Refining an antibody Fv against a MoaD/ThiS family protein

The target is a MoaD/ThiS family protein from a Myxococcales bacterium.

Target sequence: MQVNFFATLRSAVGQKTVEIPTESGDTVGSLLRRVLATYPDLEPLMLDDEGELSRYVHIFVNGRGVVHLPQRLDTPLAEDHTIDFFPAVAGG

Starting Fv, numbered sequentially along each chain: VH: QVQLVQSGAEVKKPGASVKLSCKASGYTFTSYYINWVRQAPGQGLEWIGRISPKSGKTSYAQKFQGRATLTADESTSTAYMELSSLRSEDTAVYFCARQGKSYDELGLNYWGQGTLVTVSS VL: DIQMTQSPSSLSASVGDRVTITCRASQSIGYYLNWYQQKPGKAPKLLIYAADILQSGVPSRFSGSGSGTDFTLTISSLQPEDFATYYCQQDSPLSLTFGQGTKVEIK

Computed backbone of the complex, before any changes:
């Protein structure tokens, strides 16, 4: 899978794009867990005060936002998918 | 079934305090935020604040900073809102509403029945 | 401090009319905007979340559009049960703000 990091997330990873091998049964949620384990500097940018994924972080699968996918974070992933992570759009 | 059941109507004098309760059932209480919203007679909806029952963390509308206090009791699955230094303009129906911490519930879909608080001199 | 401004404050319409209500945010909120219907003596009912996603069980005559600062709720063919007050609401990490409401009345 091709995984892209934007804005402050790119700085925390040190590059825009990484290739992450697809594992059997991968979902957006399982990918996120591996990404955070690999790049712990993402935690303060992506997690809320309780250590959960902020509902305001934008995640796209092939250009479609997770909020518009029926399975949300449980959406199955495949090798040819492109995943984009954006930091929260601040209201303020 | 998800339910939020609120305490009964209150009548208070100016300068008093009121503490309202919102008892949750049918879901894992600590997995969701609880918001408090009020509505004065003939007026619009006004957000008071939000609490995470898991951490006790709160945020408040600027208007209610220092007057409203939100708390939650995990053992009884009950959220509380206390409003101090009551004035006649605090007369309103007070609602609690559940909010998701994930992408699965972005709006306020489950509301309590509301509690009327009347503040009269 | 995100301000939400609805237009109009009230309108009169007939059954079958197309109704459009607008909501403007004082700063960009992306698609984090919800719409609610409220009838007298009742709690608000969620109609639309994330600007344009219809809540389960809400009739398809309701639709939402917009992103950033300008949002629209549309009722394609007004029904008798749709006479109510409608609210937009922004959803941000620090606060939730409601618009002042739009009352839809029988003409």
């Amino acid at each position: 899978m091709q995984v892209n990091f934007f804005a402050t997330l790119r700085s925390a990873v040190g590059q825009k794009t990484v290739e992450i091998p697809t594992e059997s049964g991968d979902t957006v949620g399982s990918l996120l867990r591996r990404v955070l384990a690999t790049y712990p500097d993402l935690e303060p940018l992506m997690l809320d005060d309780e250590g959960e994924l902020s509902r305001y972080v934008h995640i796209f699968v092939n250009g479609r936002g997770v909020v518009h996918l029926p399975q949300r974070l449980d959406t199955p992933l495949a090798e040819d998918h492109t995943i984009d992570f954006f930091p929260a759009v601040a209201g303020g | 079934q998800v339910q939020l059941v609120q305490s009964g109507a209150e009548v208070k004098k100016p300068g008093a305090s009121v503490k309202l309760s919102c008892k949750a059932s049918g879901y894992t209480f600590t997995s969701y935020y609880i918001n408090w919203v009020r509505q004065a007679p003939g007026q619009g909806l006004e957000w008071i604040g939000r609490i995470s029952p898991k951490s006790g963390k709160t945020s408040y509308a600027q208007k209610f900073q220092g007057r409203a206090t939100l708390t939650a009791d995990e053992s009884t699955s009950t959220a509380y809102m206390e409003l101090s230094s009551l004035r006649s303009e605090d007369t309103a129906v007070y609602f609690c509403a559940r909010q998701g911490k994930s992408y699965d519930e972005l709006g306020l879909n489950y509301w309590g029945q509301g509690t009327l608080v009347t503040v009269s001199s | 401090d995100i301000q939400m401004t609805q237009s109009p404050s009230s309108l009169s319409a007939s059954v079958g009319d197309r109704v459009t209500i607008t909501c403007r945010a004082s700063q960009s909120i992306g698609y984090y905007l919800n719409w609610y219907q409220q009838k007298p003596g009742k709690a608000p009912k969620l109609l639309i979340y994330a600007a344009d996603i219809l809540q389960s069980g809400v009739p398809s005559r309701f639709s939402g559009s917009g992103s950033g600062t300008d949002f629209t709720l549309t009722i394609s063919s007004l029904q008798p049960e749709d006479f109510a007050t409608y609210y937009c609401q922004q959803d941000s990490p620090l606060s939730l703000t409601f618009g002042q409401g739009t009352k839809v009345e029988i003409k």

Every structure here, and every gain, loss or tie, is computed rather than measured.

The first trial makes H:D104G in the heavy chain and L:G30H and L:Y32L in the light chain (unprefixed residues are the target's). H:Asp104 grazes Arg72, L:Gly30 has no stable contact, and L:Tyr32 lies against Tyr56 and His58, hydrogen bonding to His58 and the Arg55 backbone. Against the start, the changes are predicted to make a better binder, which becomes the template for further changes. L:His30 and L:Leu32 both rest on His58, and the H:Gly104 backbone bonds to Arg72. These contacts may outweigh those lost, though no single change can take the credit.

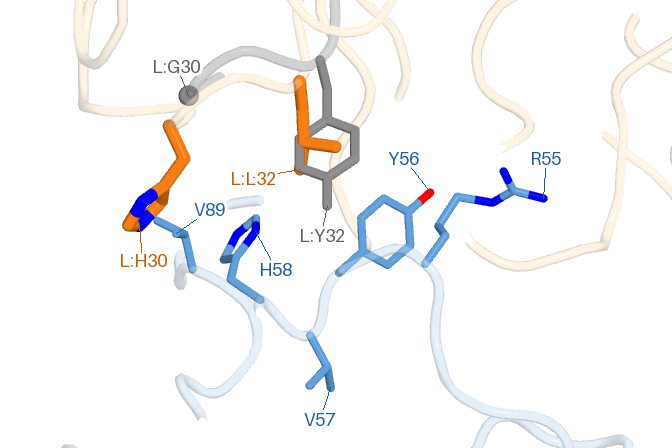
L:Y32L and L:G30H near Arg55, Tyr56 and His58, with old side chains gray, new ones orange and target residues blue. Here and below, any dashes link polar atoms that lie close in one sampled model; a bond that most other predictions lack is treated as absent in the text.

Trial 2 pairs H:S52Y with L:I29D. H:Ser52 hydrogen bonds to Glu50, while L:Ile29 has no regular target partner. If I had to sum up the prediction, it'd be much worse. No reliable binding pose emerges. Perhaps a charge in place of the hydrophobic isoleucine unsettles CDR-L1.

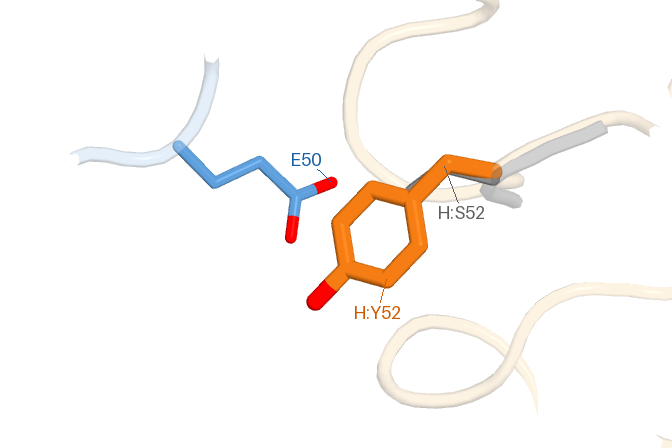
H:S52Y beside Glu50, with the variant overlaid on the template's pose.

Trial 3 combines H:Y103R, L:Y31I and L:S92G. H:Tyr103, in CDR-H3, nestles among Leu53, Arg55, Val57, Val66 and Leu73. L:Tyr31 covers His58, Val67 and His68, and the L:Ser92 backbone bonds to Tyr56. The variant is modelled as a badly compromised binder with no dependable pose. Arginine plausibly suits that largely hydrophobic pocket poorly.

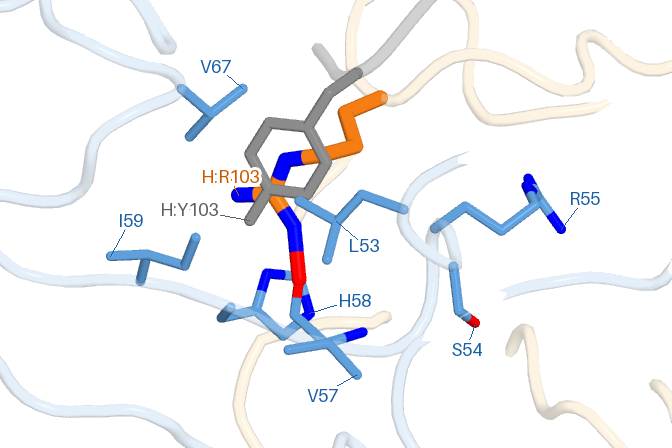
H:Y103R among Leu53, Arg55, Val57 and Val67.

Trial 4 makes H:G100R and L:Y31W. The H:Gly100 backbone bonds to Arg55, and L:Tyr31 hydrogen bonds to His58. With these changes, binding is likely to be poorer. Tryptophan keeps the packing but loses the hydrogen bond, and CDR-H3 gives up contacts with Arg55. Either loss could be responsible.

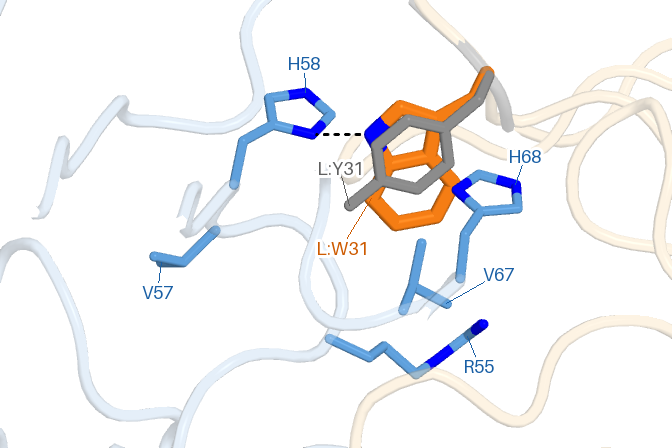
L:Y31W beside His58, Val67 and His68.

Trial 5 brings H:E105D, L:Y49N and L:L94D. The H:Glu105 backbone bonds to Arg55, framework residue L:Tyr49 bonds to Arg72, and L:Leu94 makes no lasting contact. Carrying these changes, the binder is expected to attach more firmly, and all three join the template. H:Asp105 keeps the backbone bond and adds a salt bridge to Arg72, which L:Asn49 only brushes. The shorter acid may place its charge better.

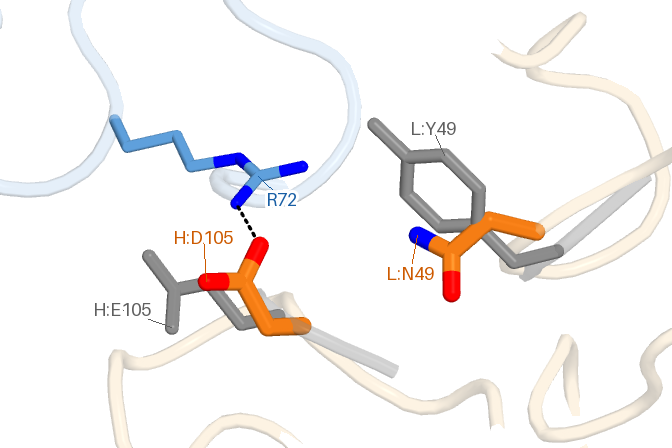
H:E105D and L:Y49N around Arg72.

Trial 6 tries H:Y103W and L:D91S. H:Tyr103 fills its pocket and bonds to the backbones of Val57 and Ile59, while L:Asp91 touches and bonds to Tyr56. Against the template, the pair is predicted to leave a far poorer binder. Its pose is uncertain, but tryptophan is bulkier and lacks the hydroxyl, so the pocket may specifically favor tyrosine.

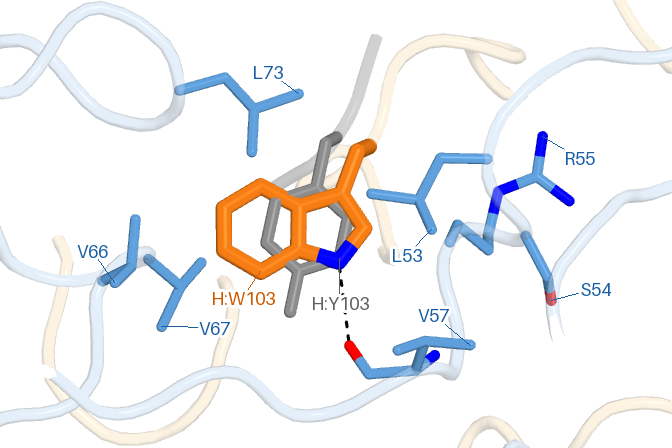
H:Y103W among Leu53, Val57, Val66 and Leu73.

Trial 7 combines H:S52Y with H:G100P, replacing the serine bonded to Glu50 and the glycine bonded to Arg55. In a word, the prediction is better, and both are kept. H:Tyr52 leans on Glu50, proline preserves the backbone bond, and neighboring H:Lys101 gains salt bridges to Asp48 and Glu52. Proline may stiffen the loop in a useful shape. The result also casts suspicion on L:I29D in trial 2.

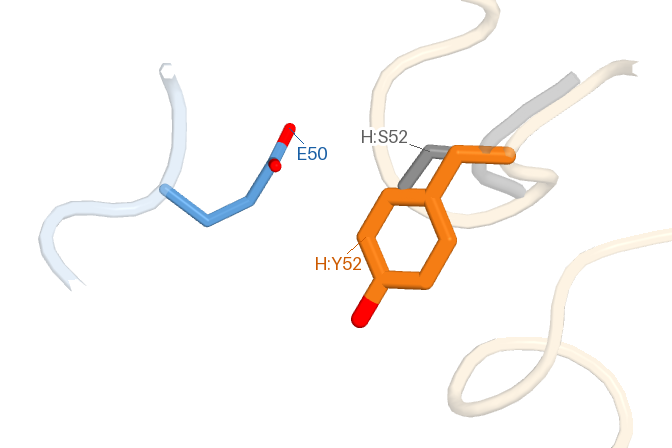
H:S52Y next to Glu50.

Trial 8 makes H:Y52S, H:P100S and H:L106D. The tyrosine rests on Glu50, the proline bonds to Arg55, and the leucine skims Arg55. In the model, this is a severely compromised binder. The serines bond to Glu50 and Arg55 respectively, but H:Lys101 loses its bridge to Asp48. A looser loop, or an aspartate that gains no salt bridge to the target, could be the cause.

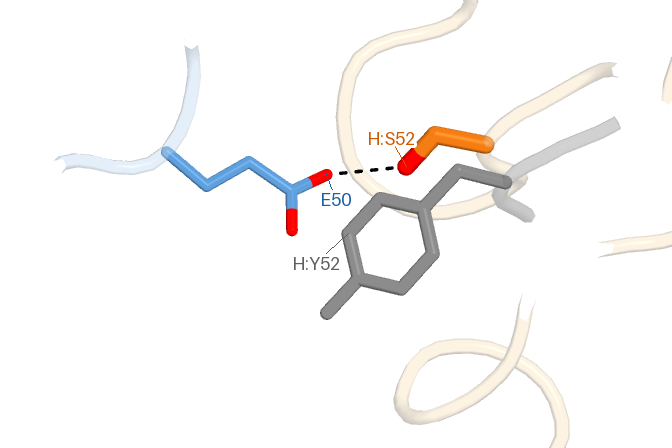
H:Y52S next to Glu50.

Trial 9 tests L:Y31L and L:I53V. L:Tyr31 spans His58, Val67 and His68, and L:Ile53 touches His68. If both are made, predicted binding is comparable, so the template stays. Leucine lets go of His58 and valine hardly reaches His68, but H:Tyr103 gains contacts with Ile59 and Val67, which may compensate.

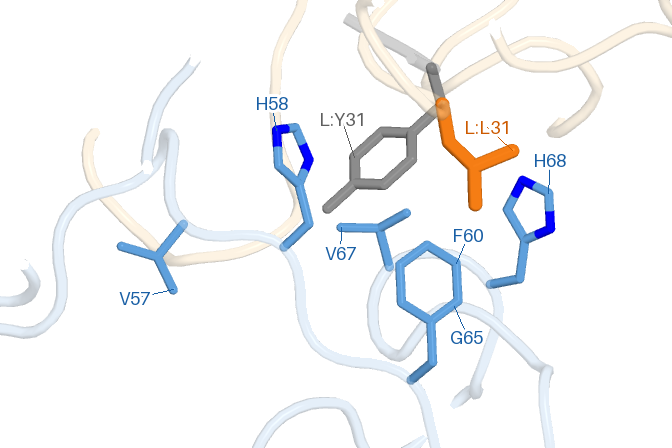
L:Y31L near His58, Val67 and His68.

Trial 10 combines H:Y52H, L:Y31F and L:L32A. H:Tyr52 contacts Glu50, while L:Tyr31 and L:Leu32 both contact His58. This variant is expected to attach much less firmly. Histidine and alanine scarcely reach their partners, and phenylalanine cannot make the hydrogen bond to His58. Since trial 9 tolerates losing that bond, the other two changes look more suspect.

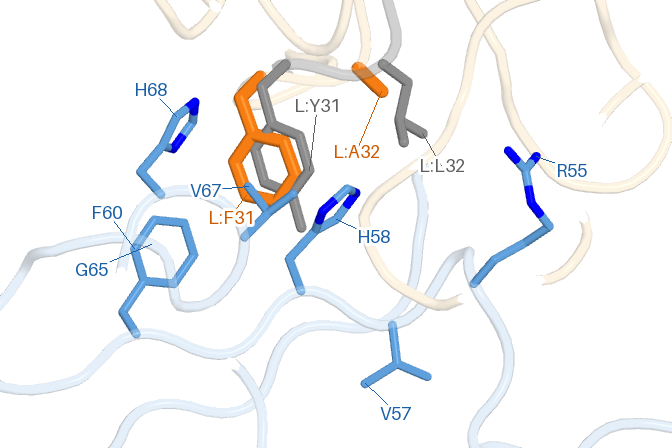
L:Y31F and L:L32A near His58, Phe60, Val67 and His68.

Trial 11 introduces H:S55D and H:G104L. H:Ser55 hydrogen bonds to Glu50, and the H:Gly104 backbone to Arg72. Relative to the template, the changes are predicted to give a far poorer binder. Leucine gains packing against Val67 and Arg72, but H:Asp55 sits close to Asp49 and the nearby salt bridges rearrange. Repulsion from this acidic loop is a likely contributor.

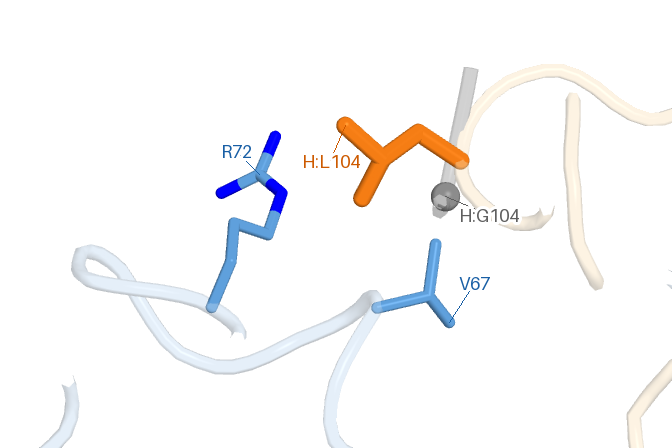
H:G104L beside Val67 and Arg72.

Trial 12 makes H:K101H and L:Q27N. H:Lys101 forms salt bridges with Asp48, Glu50 and Glu52, while L:Gln27 brushes Gly91. My one-word summary of the prediction is neutral, and neither is kept. Histidine bonds to Asp48 and lies against both glutamates, suggesting that polar contact and packing can stand in for the salt bridges.

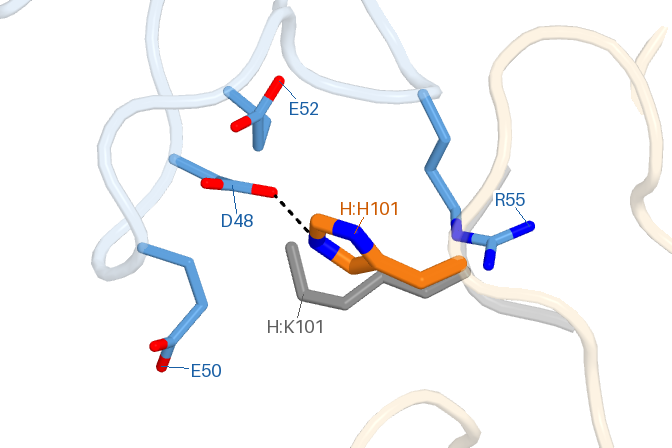
H:K101H among Asp48, Glu50 and Glu52.

Trial 13 pairs H:L108F with L:D52E. H:Leu108 has no consistent target contact, and L:Asp52, in CDR-L2, bonds to His68. The variant is modelled as an improved binder and becomes the template. L:Glu52 lies along His68 and forms a salt bridge with Arg64, probably thanks to its extra reach. H:Phe108 stays off the target, though it could help indirectly.

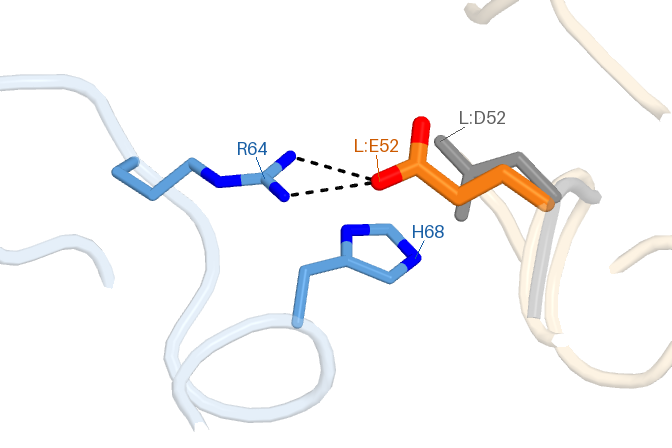
L:D52E with Arg64 and His68.

Trial 14 tries H:P100I and L:S92R. The proline backbone bonds to Arg55, and the serine now only grazes Tyr56. With these changes, binding is expected to be far poorer. There is no trustworthy pose, so contacts cannot explain the drop.

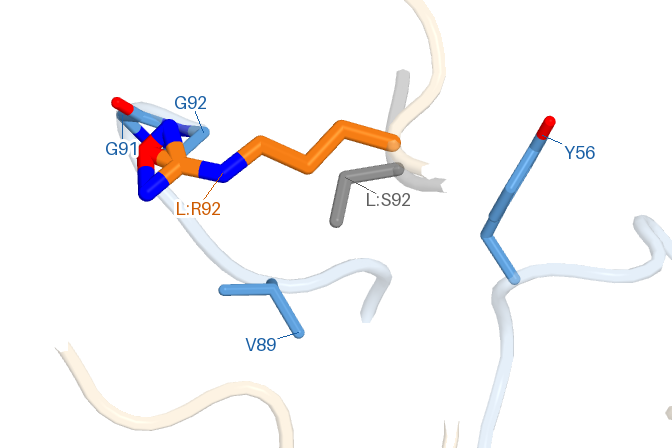
L:S92R near Tyr56, Val89 and Gly91.

Trial 15 makes H:Y52S, H:L106D and L:E52D. The tyrosine meets Glu50, the leucine skims Arg55, and the glutamate pairs with Arg64. Carrying these, the binder is predicted to hold much less firmly. Hydrogen bonds to Glu50 and His68 return, but the Arg64 bridge goes, as do those from H:Lys101 to Asp48 and Glu52. Trial 8 shares both heavy-chain changes, suggesting that at least one is costly.

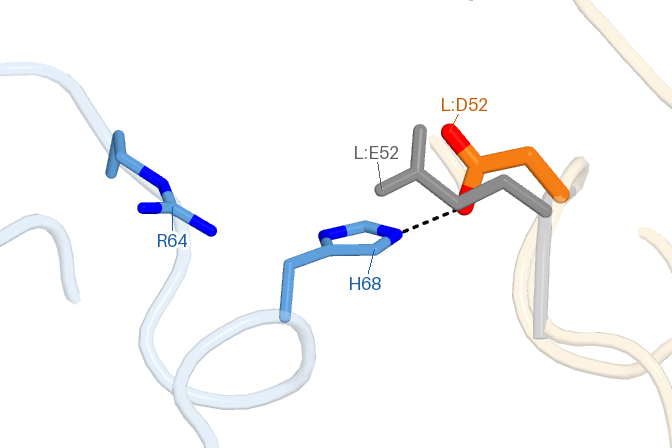
L:E52D with Arg64 and His68.

Trial 16 tests L:E52Y and L:S92W, replacing the glutamate that bridges to Arg64 and the serine beside Tyr56. Against the template, they are predicted to leave a poorer binder. Tyrosine still touches His68 and tryptophan reaches Val89, but that packing apparently does not repay the lost salt bridge.

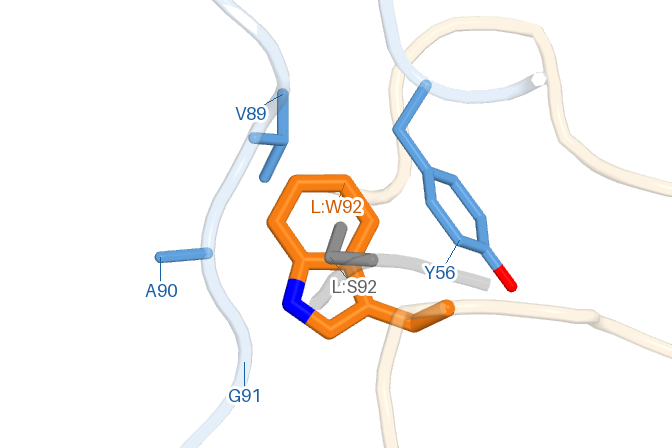
L:S92W near Tyr56 and Val89.

Trial 17 combines H:G104D, L:N49D and L:S92F. The old residues make only glancing contact: glycine with Val67 and Arg72, asparagine with Arg72, and serine with Tyr56. Summed up, the prediction is much worse. H:Asp104 bridges to Arg72 and L:Phe92 meets Ala88 and Val89, while H:Lys57 loses Asp49. These mixed shifts do not clearly explain so large a drop.

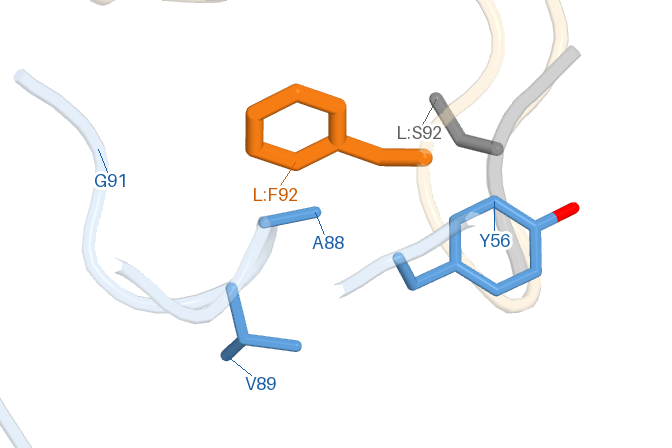
L:S92F near Tyr56, Ala88 and Val89.

The best design is the template from trial 13, predicted to bind far better than the start. It carries H:S52Y, H:G100P, H:D104G, H:E105D, H:L108F, L:G30H, L:Y32L, L:Y49N, L:D52E and L:L94D.

Final sequence: VH: QVQLVQSGAEVKKPGASVKLSCKASGYTFTSYYINWVRQAPGQGLEWIGRIYPKSGKTSYAQKFQGRATLTADESTSTAYMELSSLRSEDTAVYFCARQPKSYGDLGFNYWGQGTLVTVSS VL: DIQMTQSPSSLSASVGDRVTITCRASQSIHYLLNWYQQKPGKAPKLLINAAEILQSGVPSRFSGSGSGTDFTLTISSLQPEDFATYYCQQDSPDSLTFGQGTKVEIK

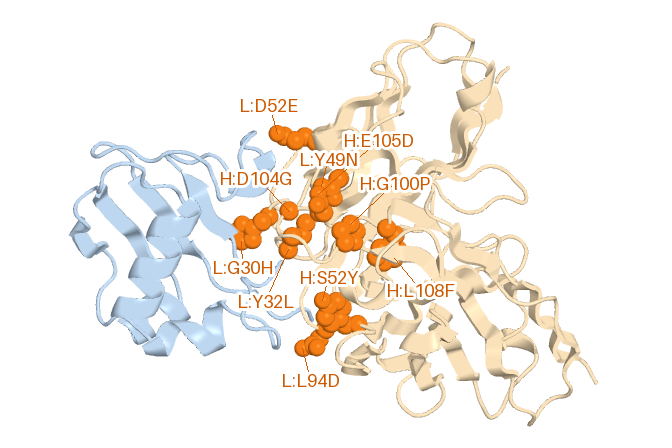
The final complex, with the target pale blue, the binder pale orange and side chains that differ from the start as orange spheres.

The predictions favor an interface centered on CDR-H3, with H:Tyr103 tucked against Leu53, Val67 and Leu73 and bonded to the Val57 backbone. Around it, they prefer H:Pro100 holding Arg55 through its backbone, a small H:Gly104, and H:Asp105 paired with Arg72. The target's acidic loop, from Asp48 to Glu52, suits the ring of H:Tyr52, the positive charge of H:Lys57, and lysine or histidine at H:101. On the light chain, they favor L:His30, L:Tyr31 and L:Leu32 around His58, L:Asp91 bonded to Tyr56, and an acid at L:52 long enough to reach Arg64.

Because every trial bundles changes, the cautions are inferences. The predictions disfavor designs that replace H:Tyr103, put aspartate at H:55, H:106 or L:29, or add bulk at L:92, even where that bulk makes new contacts.